# Substitutions in a minibinder against a GH32 C-terminal domain-containing protein

The surface covered by the binder lay mainly on β-strands of the target, a GH32 C-terminal domain-containing protein from Micrococcales. Aliphatic and small polar side chains formed its middle, with charged residues around them and the target's C-terminal tail alongside. All structures and binding outcomes here were computed, not measured, and are best read as informed estimates.

Target sequence: MDSGTRLVAHDGYADILTAVDTPVSFRLQANFEIEEGTREVGVLLRASEDGDEGYALRLEPQRSRLVLDRWPRRVAGTEQWHVAGDVPFAVELERPCPIGPGAHELDIIVDRDLCVATLDDATVLSTRLYDRLTGRAGAFVGEGAATISQFTIASRDHEKTVVSVDENRAFTPSV

Starting binder, 63 residues: GVYLKEGYSEELKKRIEELIKEAFEELKKSGERKLIFIYEIGDYDVAIIVFKDNAIAVPTRKR

Structure prediction before any mutation:
């Protein structure tokens, strides 16, 4: 059994990216085993090839919150709010969420500009990703360590569910 | 239970509730632990996530 990939970052971030861009619509699933004391861990969405730009969905155990915002991340000693989460139609940029060390499951649907993420089948965050429609997915850790396993990405391009305003019919999406 | 934030029209809530009932039936037929559906309803994209005994509906406004 593959036990996953451990990422470690002393002062800053460590990440790993997919070798190719994700489809315009996809489902990403990942399990994290978060080590005690880790500042943050999460996934990158639609990231540039070098991982320096994109979106980050962050689990922040020490702040008890789940956050989605724009990458690049705030550097030490500066306040730099990236506007990814300030688009006019974003519903929520952060959610209070107890996040202990140990096991967590992240499940994310990205459908063009729609992003819906669930943590542990409970905490839900949704927003729009307007600035980037292409890029890589990845996992990251900030100042700490976590093991990432079961990292999967499934395309949704051929099974997109569309229901007209006047006819709300469900089509079975790829899950 | 069913989790849907406040602030949506009664018509949207009614449509979502109908879709959740259908989603539970699909979950039962599939035998899966969880199913996720995305619907386009009026000004919203609505994600419906169903588990054996729970559902979460997440409307997100379109442009």
């Amino acid at each position: 059994m593959d036990s996953g990939t451990r990422l470690v970052a002393h002062d800053g971030y460590a990440d790993i990216l997919t070798a190719v861009d994700t489809p315009v619509s996809f489902r990403l699933q990942a399990n994290f085993e978060i080590e005690e004391g880790t500042r943050e861990v999460g996934v990158l969405l639609r990231a540039s090839e070098d991982g320096d730009e994109g979106y980050a969905l962050r689990l922040e155990p020490q702040r008890s919150r789940l956050v989605l915002d724009r990458w690049p991340r705030r550097v030490a000693g500066t306040e730099q709010w990236h506007v990814a989460g300030d688009v006019p139609f974003a519903v929520e940029l952060e959610r209070p969420c107890p996040i202990g060390p140990g096991a967590h499951e992240l499940d994310i649907i990205v459908d063009r500009d729609l992003c819906v993420a669930t943590l542990d089948d409970a905490t839900v965050l949704s927003t729009r990703l307007y600035d980037r429609l292409t890029g890589r997915a990845g996992a990251f850790v900030g100042e700490g360590a976590a093991t990432i396993s079961q990292f999967t990405i499934a395309s949704r391009d051929h099974e997109k569910t569309v229901v007209s305003v006047d006819e709300n019919r469900a089509f079975t999406p790829s899950v | 239970g069913v989790y849907l934030k406040e602030g949506y029209s009664e018509e949207l809530k009614k449509r979502i509730e109908e879709l959740i009932k259908e989603a539970f039936e699909e979950l039962k037929k599939s035998g899966e632990r969880k199913l996720i559906f995305i619907y386009e309803i009026g000004d919203y994209d609505v994600a419906i996530i169903v588990f054996k005994d729970n559902a979460i509906a997440v409307p997100t406004r379109k442009r």

The binder met this surface chiefly through its second, third and fourth strands and adjoining loops. Each round made substitutions in the current lead, initially the starting binder, and was compared with it. Residues belong to the binder unless marked as the target's.

## Round 1: I41→M + A47→M

The predicted outcome was a large loss in binding. I41 had made no steady contact, whereas A47 had rested against target V116. The variant could not be placed reliably. Methionine may have been too long for the space at 47, though neither substitution was tested alone.

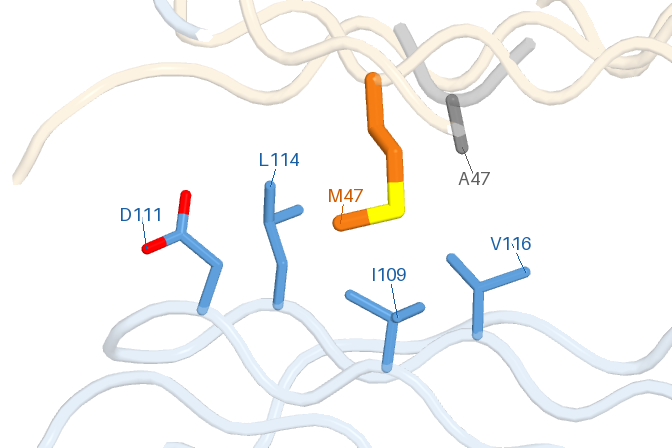
A47→M near target I109, L114 and V116, with the old side chain gray, the new one orange and target residues blue. Here and below, any dashes link polar atoms that lie close in one sampled model; a bond that most other predictions lack is treated as absent in the text.

## Round 2: I56→Y + R61→Q

This pair was predicted to be inconsequential for binding. Y56 kept the isoleucine's contact with target V124 and added a hydrogen bond to the backbone of target A122. Q61, however, lost the backbone hydrogen bond to target R128, so gains and losses may have cancelled.

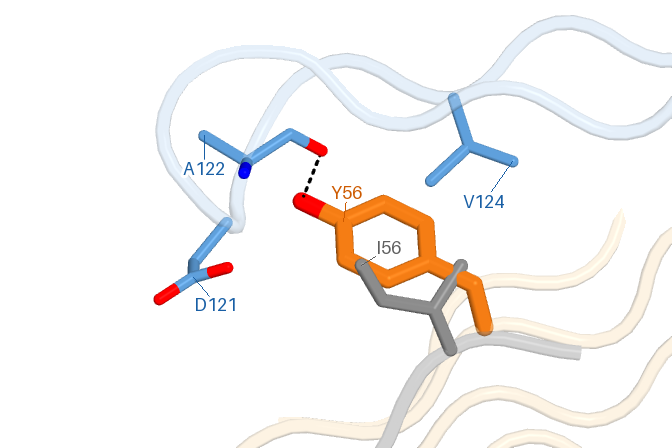
I56→Y beside target D121, A122 and V124.

## Round 3: A47→F + R61→E

The model indicated a weaker interface. It found no dependable arrangement in which to follow the former contacts of A47 with target V116 and of R61 with target R128. As in round 1, a bulky residue at 47 accompanied a loss, suggesting limited room there.

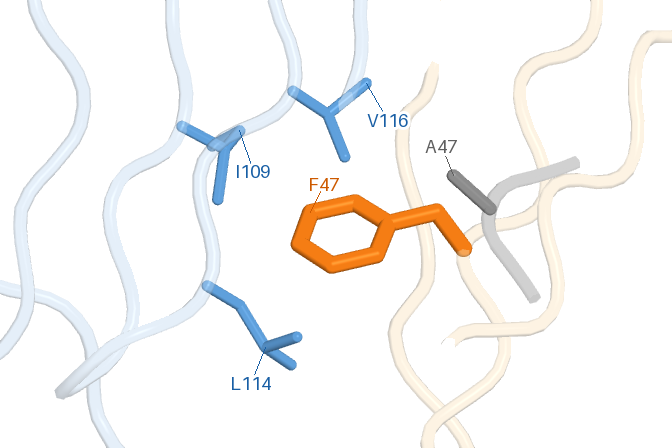
A47→F beside target I109, L114 and V116.

## Round 4: E40→L + G42→R

Much weaker binding was computed. E40 had only grazed target V162 and V163, G42 had no steady partner, and the variant's position was uncertain. These contacts did not explain the loss, although replacing a loop glycine can strain a turn.

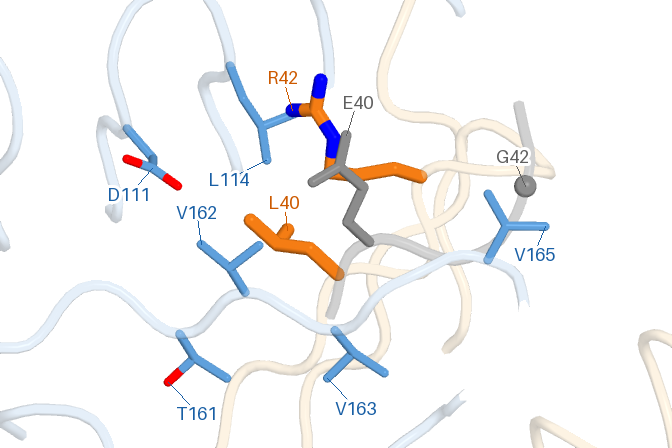
E40→L + G42→R, laid onto the earlier design's pose, near target D111, V162 and V163.

## Round 5: R61→E + K62→E

These charge reversals were binding-neutral in the prediction. The binder shifted, but E61 retained the backbone hydrogen bond to target R128, and position 62 still only brushed that residue. A backbone bond needs no particular side-chain charge. The tolerance of E61 also pointed to F47 as the likelier problem in round 3.

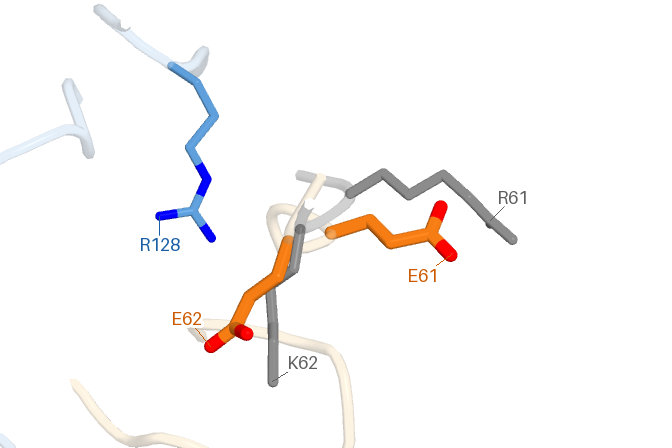
R61→E + K62→E beside target R128.

## Round 6: K5→S + R61→P

Predicted binding resembled that of the current lead. S5 removed a positive charge near target R95, without evident benefit. P61 preserved the backbone hydrogen bond to target R128, as proline can through its carbonyl oxygen. The starting binder remained the current lead.

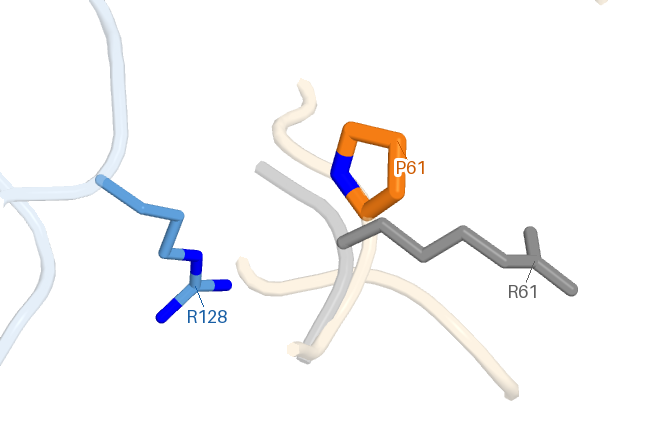
R61→P beside target R128.

## Round 7: I38→H + F51→Y

The modelled result was a large loss. I38 had lain against target I109 and L114, and F51 against target D121, but the variant had no well-defined binding position. A polar histidine plausibly suited the aliphatic patch poorly, although the tyrosine may have contributed.

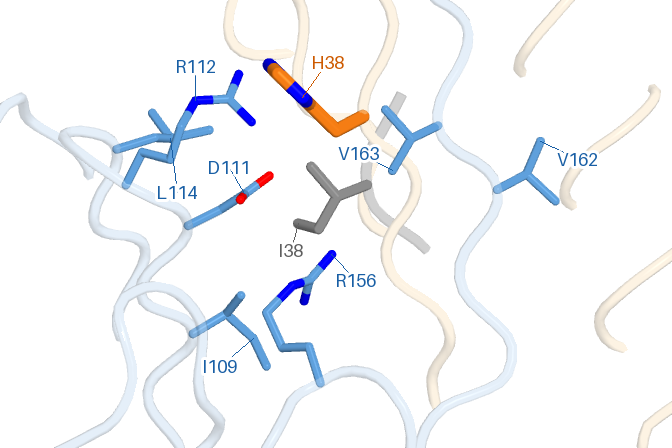
I38→H near target I109, D111 and L114.

## Round 8: T60→H + R61→P

This pair was predicted to be highly beneficial and became the current lead. Like the threonine, H60 contacted target L114, hydrogen-bonded to target S126 and made a backbone hydrogen bond to target R128. Its packing moved from target R128 to target S126 and T127, while P61 kept its backbone bond.

The binder shifted, bringing I49 onto target V116 and K34 within hydrogen-bonding reach of target T118. Histidine may have covered more surface while preserving the polar contacts. Since P61 had brought no gain in round 6, H60 was the likelier source, though the two could have cooperated.

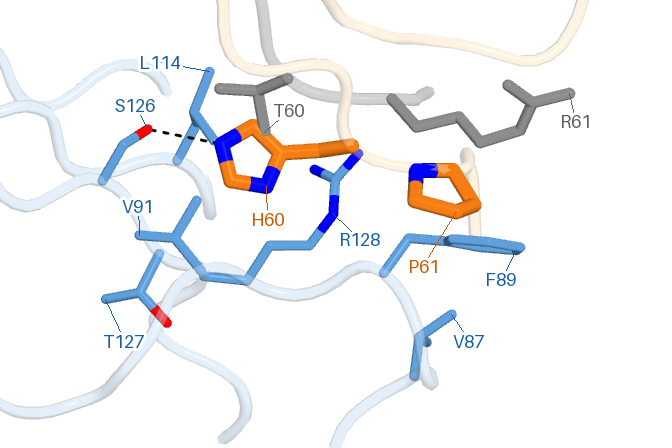
T60→H + R61→P near target L114, S126, T127 and R128.

## Round 9: F37→L + I56→V

The model indicated a stronger interface, and both substitutions were carried forward. L37 gave up the phenylalanine's contact with target P173, and the shorter V56 still met target V124. The binder shifted again, but the contacts offered no clear explanation for the gain.

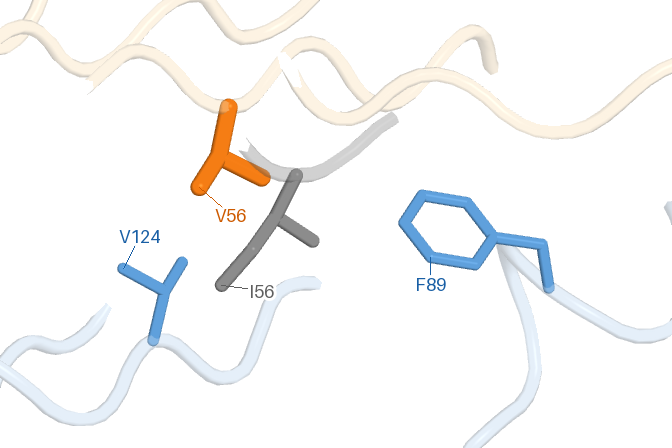
I56→V near target F89 and V124.

## Round 10: E18→K + I36→K

Computed binding was essentially unaltered. K18 lost a marginal contact with target F171. K36 lay along target I109 and V116, as the isoleucine had, and added a salt bridge to target D107 and a hydrogen bond to target T118. The cost of partly burying a charge, or A47's lost contact with target V116, may have offset these additions.

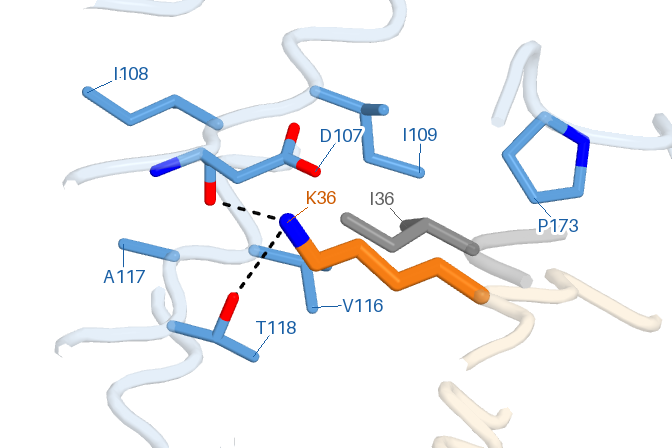
I36→K among target D107, I109, V116 and T118.

## Round 11: R33→E + P61→R

These substitutions were predicted to hinder binding. R33 had formed salt bridges with target E105 and D121, whereas E33 placed a negative charge near target D121. R61 kept the backbone bond to target R128. Electrostatics at 33 offered the simplest explanation, but removing the proline may also have mattered.

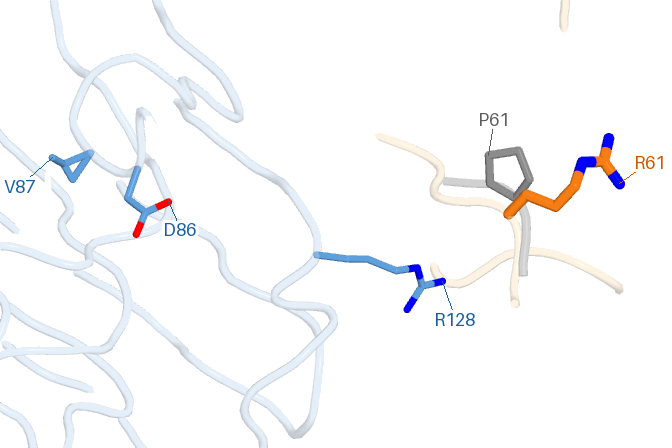
P61→R near target D86, V87 and R128.

## Round 12: E40→K + I41→W

Predicted binding trailed that of the current lead. Position 40 exchanged faint contacts with target V162 to S164 for a faint one with target D111, and W41 found no steady partner where isoleucine had brushed target N168. The binder shifted and A47 left target V116, so the harm may have been indirect.

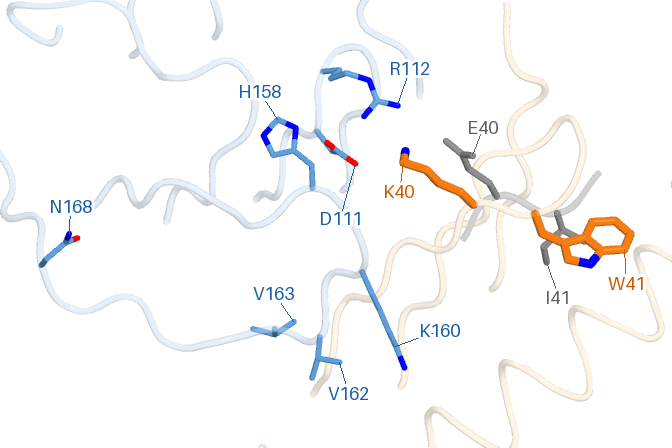
E40→K + I41→W near target D111, V162, V163 and N168.

## Round 13: I49→V + V58→E

The predicted outcome was a gain, and this variant became the current lead. V58 had simply rested against target S126. E58 hydrogen-bonded to that serine, including its backbone, and formed a salt bridge with target R95. V49 stayed on target V124 while exchanging target V116 for T118, and D45 gained a salt bridge to target K160. The carboxylate at 58 appeared well matched to its polar surroundings, though its share was not isolated.

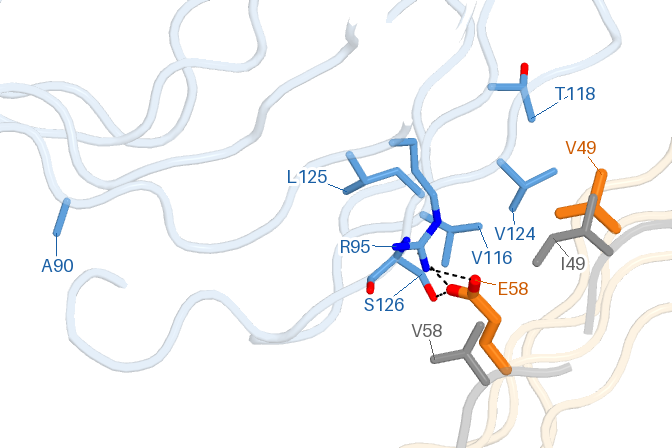
I49→V + V58→E near target R95, T118, V124 and S126.

## Round 14: K34→L + F51→L

The pair was very harmful to predicted binding. L34 could not keep the lysine's salt bridges to target D107 and D121. L51 still touched target D121 and A122 but no longer reached target V124. Charge pairing and aromatic coverage were thus removed together, and either could have driven the loss.

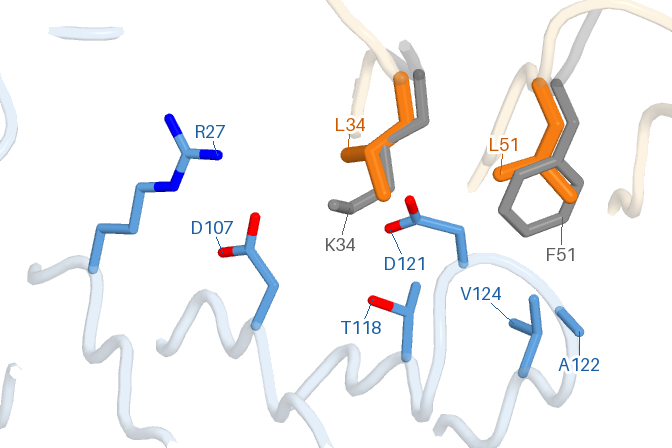
K34→L + F51→L near target D107, D121, A122 and V124.

## Round 15: E58→V + K62→W

The model indicated a weakened interface. V58 still met target S126 but forfeited the hydrogen bonds to it and the salt bridge to target R95. W62, like the lysine, scarcely reached target R128, making the lost glutamate the more probable cause.

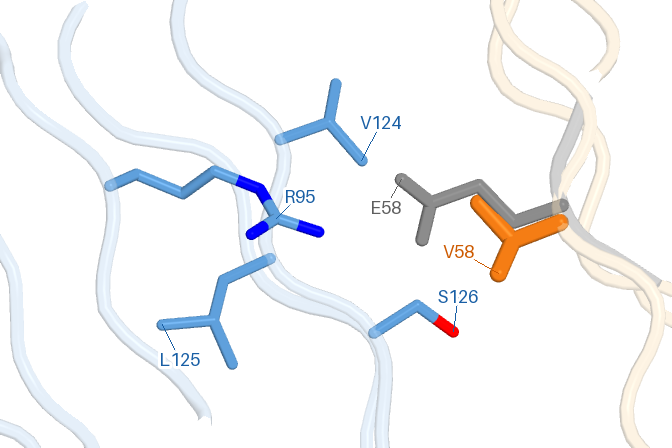
E58→V near target R95 and S126.

## Round 16: L19→Q + E58→K

Weaker binding was computed. Q19 lost only a slight contact with target V163. K58 lay against target S126 without the glutamate's hydrogen bonds and brought a positive charge near target R95, again consistent with a preference for an acid here.

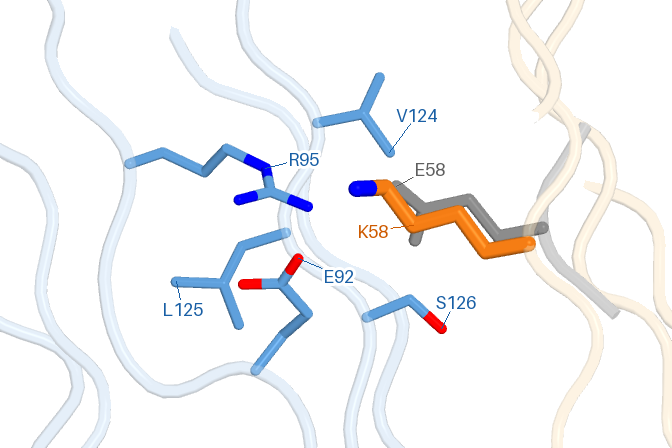
E58→K near target E92, R95 and S126.

## Round 17: D45→L + F51→Y

This combination hindered binding in the prediction. L45 lost the aspartate's salt bridges to target R128 and K160 and made only glancing contacts. Y51 kept the phenylalanine's partners and added a hydrogen bond to the backbone of target A122. H60 also lost its backbone bond to target R128. The contacts implicated position 45, although Y51 had also featured in the loss of round 7.

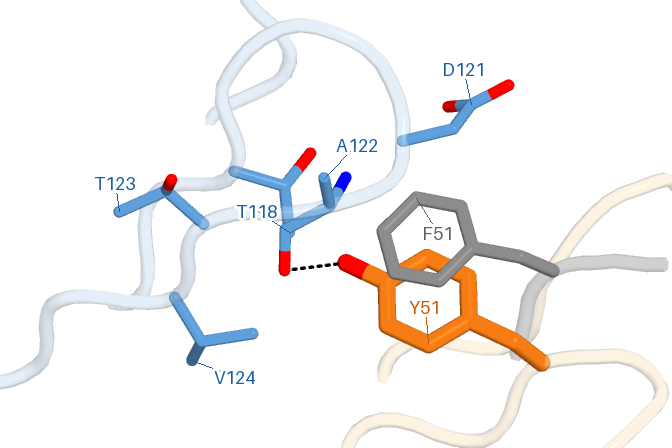
F51→Y near target D121, A122 and V124.

## Round 18: E58→V + H60→V

Predicted binding fell far behind that of the current lead. V58 again gave up the polar contacts with target R95 and S126. V60 touched target L114 and S126 to R128 but lacked the histidine's hydrogen bonds to target S126 and R128. The loss exceeded that of round 15, which shared V58, suggesting that nonpolar contact could not replace H60's hydrogen bonding.

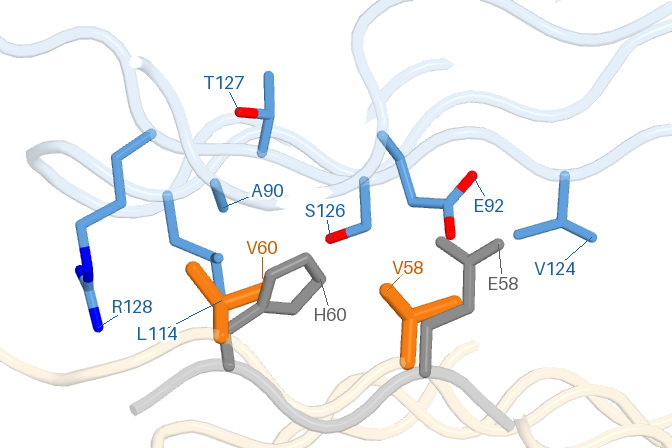
E58→V + H60→V near target L114, S126, T127 and R128.

## What the predictions favored at this surface

The best design overall came from round 13 and carried F37→L + I49→V + I56→V + V58→E + T60→H + R61→P. It was predicted to bind far better than the starting binder, with a confidently modelled interface.

Final binder: GVYLKEGYSEELKKRIEELIKEAFEELKKSGERKLILIYEIGDYDVAIVVFKDNAVAEPHPKR

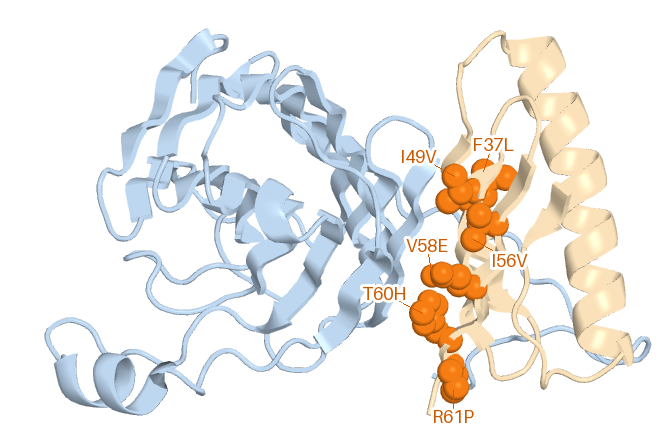
The final complex, with the target pale blue, the binder pale orange and side chains that differ from the start as orange spheres.

Since substitutions came in pairs, preferences at single positions remained inferences. The predictions favored a nonpolar center, with I36, I38, a small A47, V49 and V56 covering target I109, L114, V116 and V124, and F51 at its edge. Around it they favored complementary charges: R33 and K34 facing target E105, D107 and D121, and D45 facing target R128 and K160. On the fourth strand they favored an acid at 58 for target R95 and S126, histidine at 60 for target S126, and backbone hydrogen bonds from 60 and 61 to target R128, with proline retained at 61.

The predictions disfavored variants with bulk at 47, histidine at 38, valine at 60, or lost or reversed charges at 33, 34, 45 and 58. Both changes tried across positions 40 to 42 also lowered predicted binding. Extra polar contacts from K36 or Y56 came with no net predicted gain.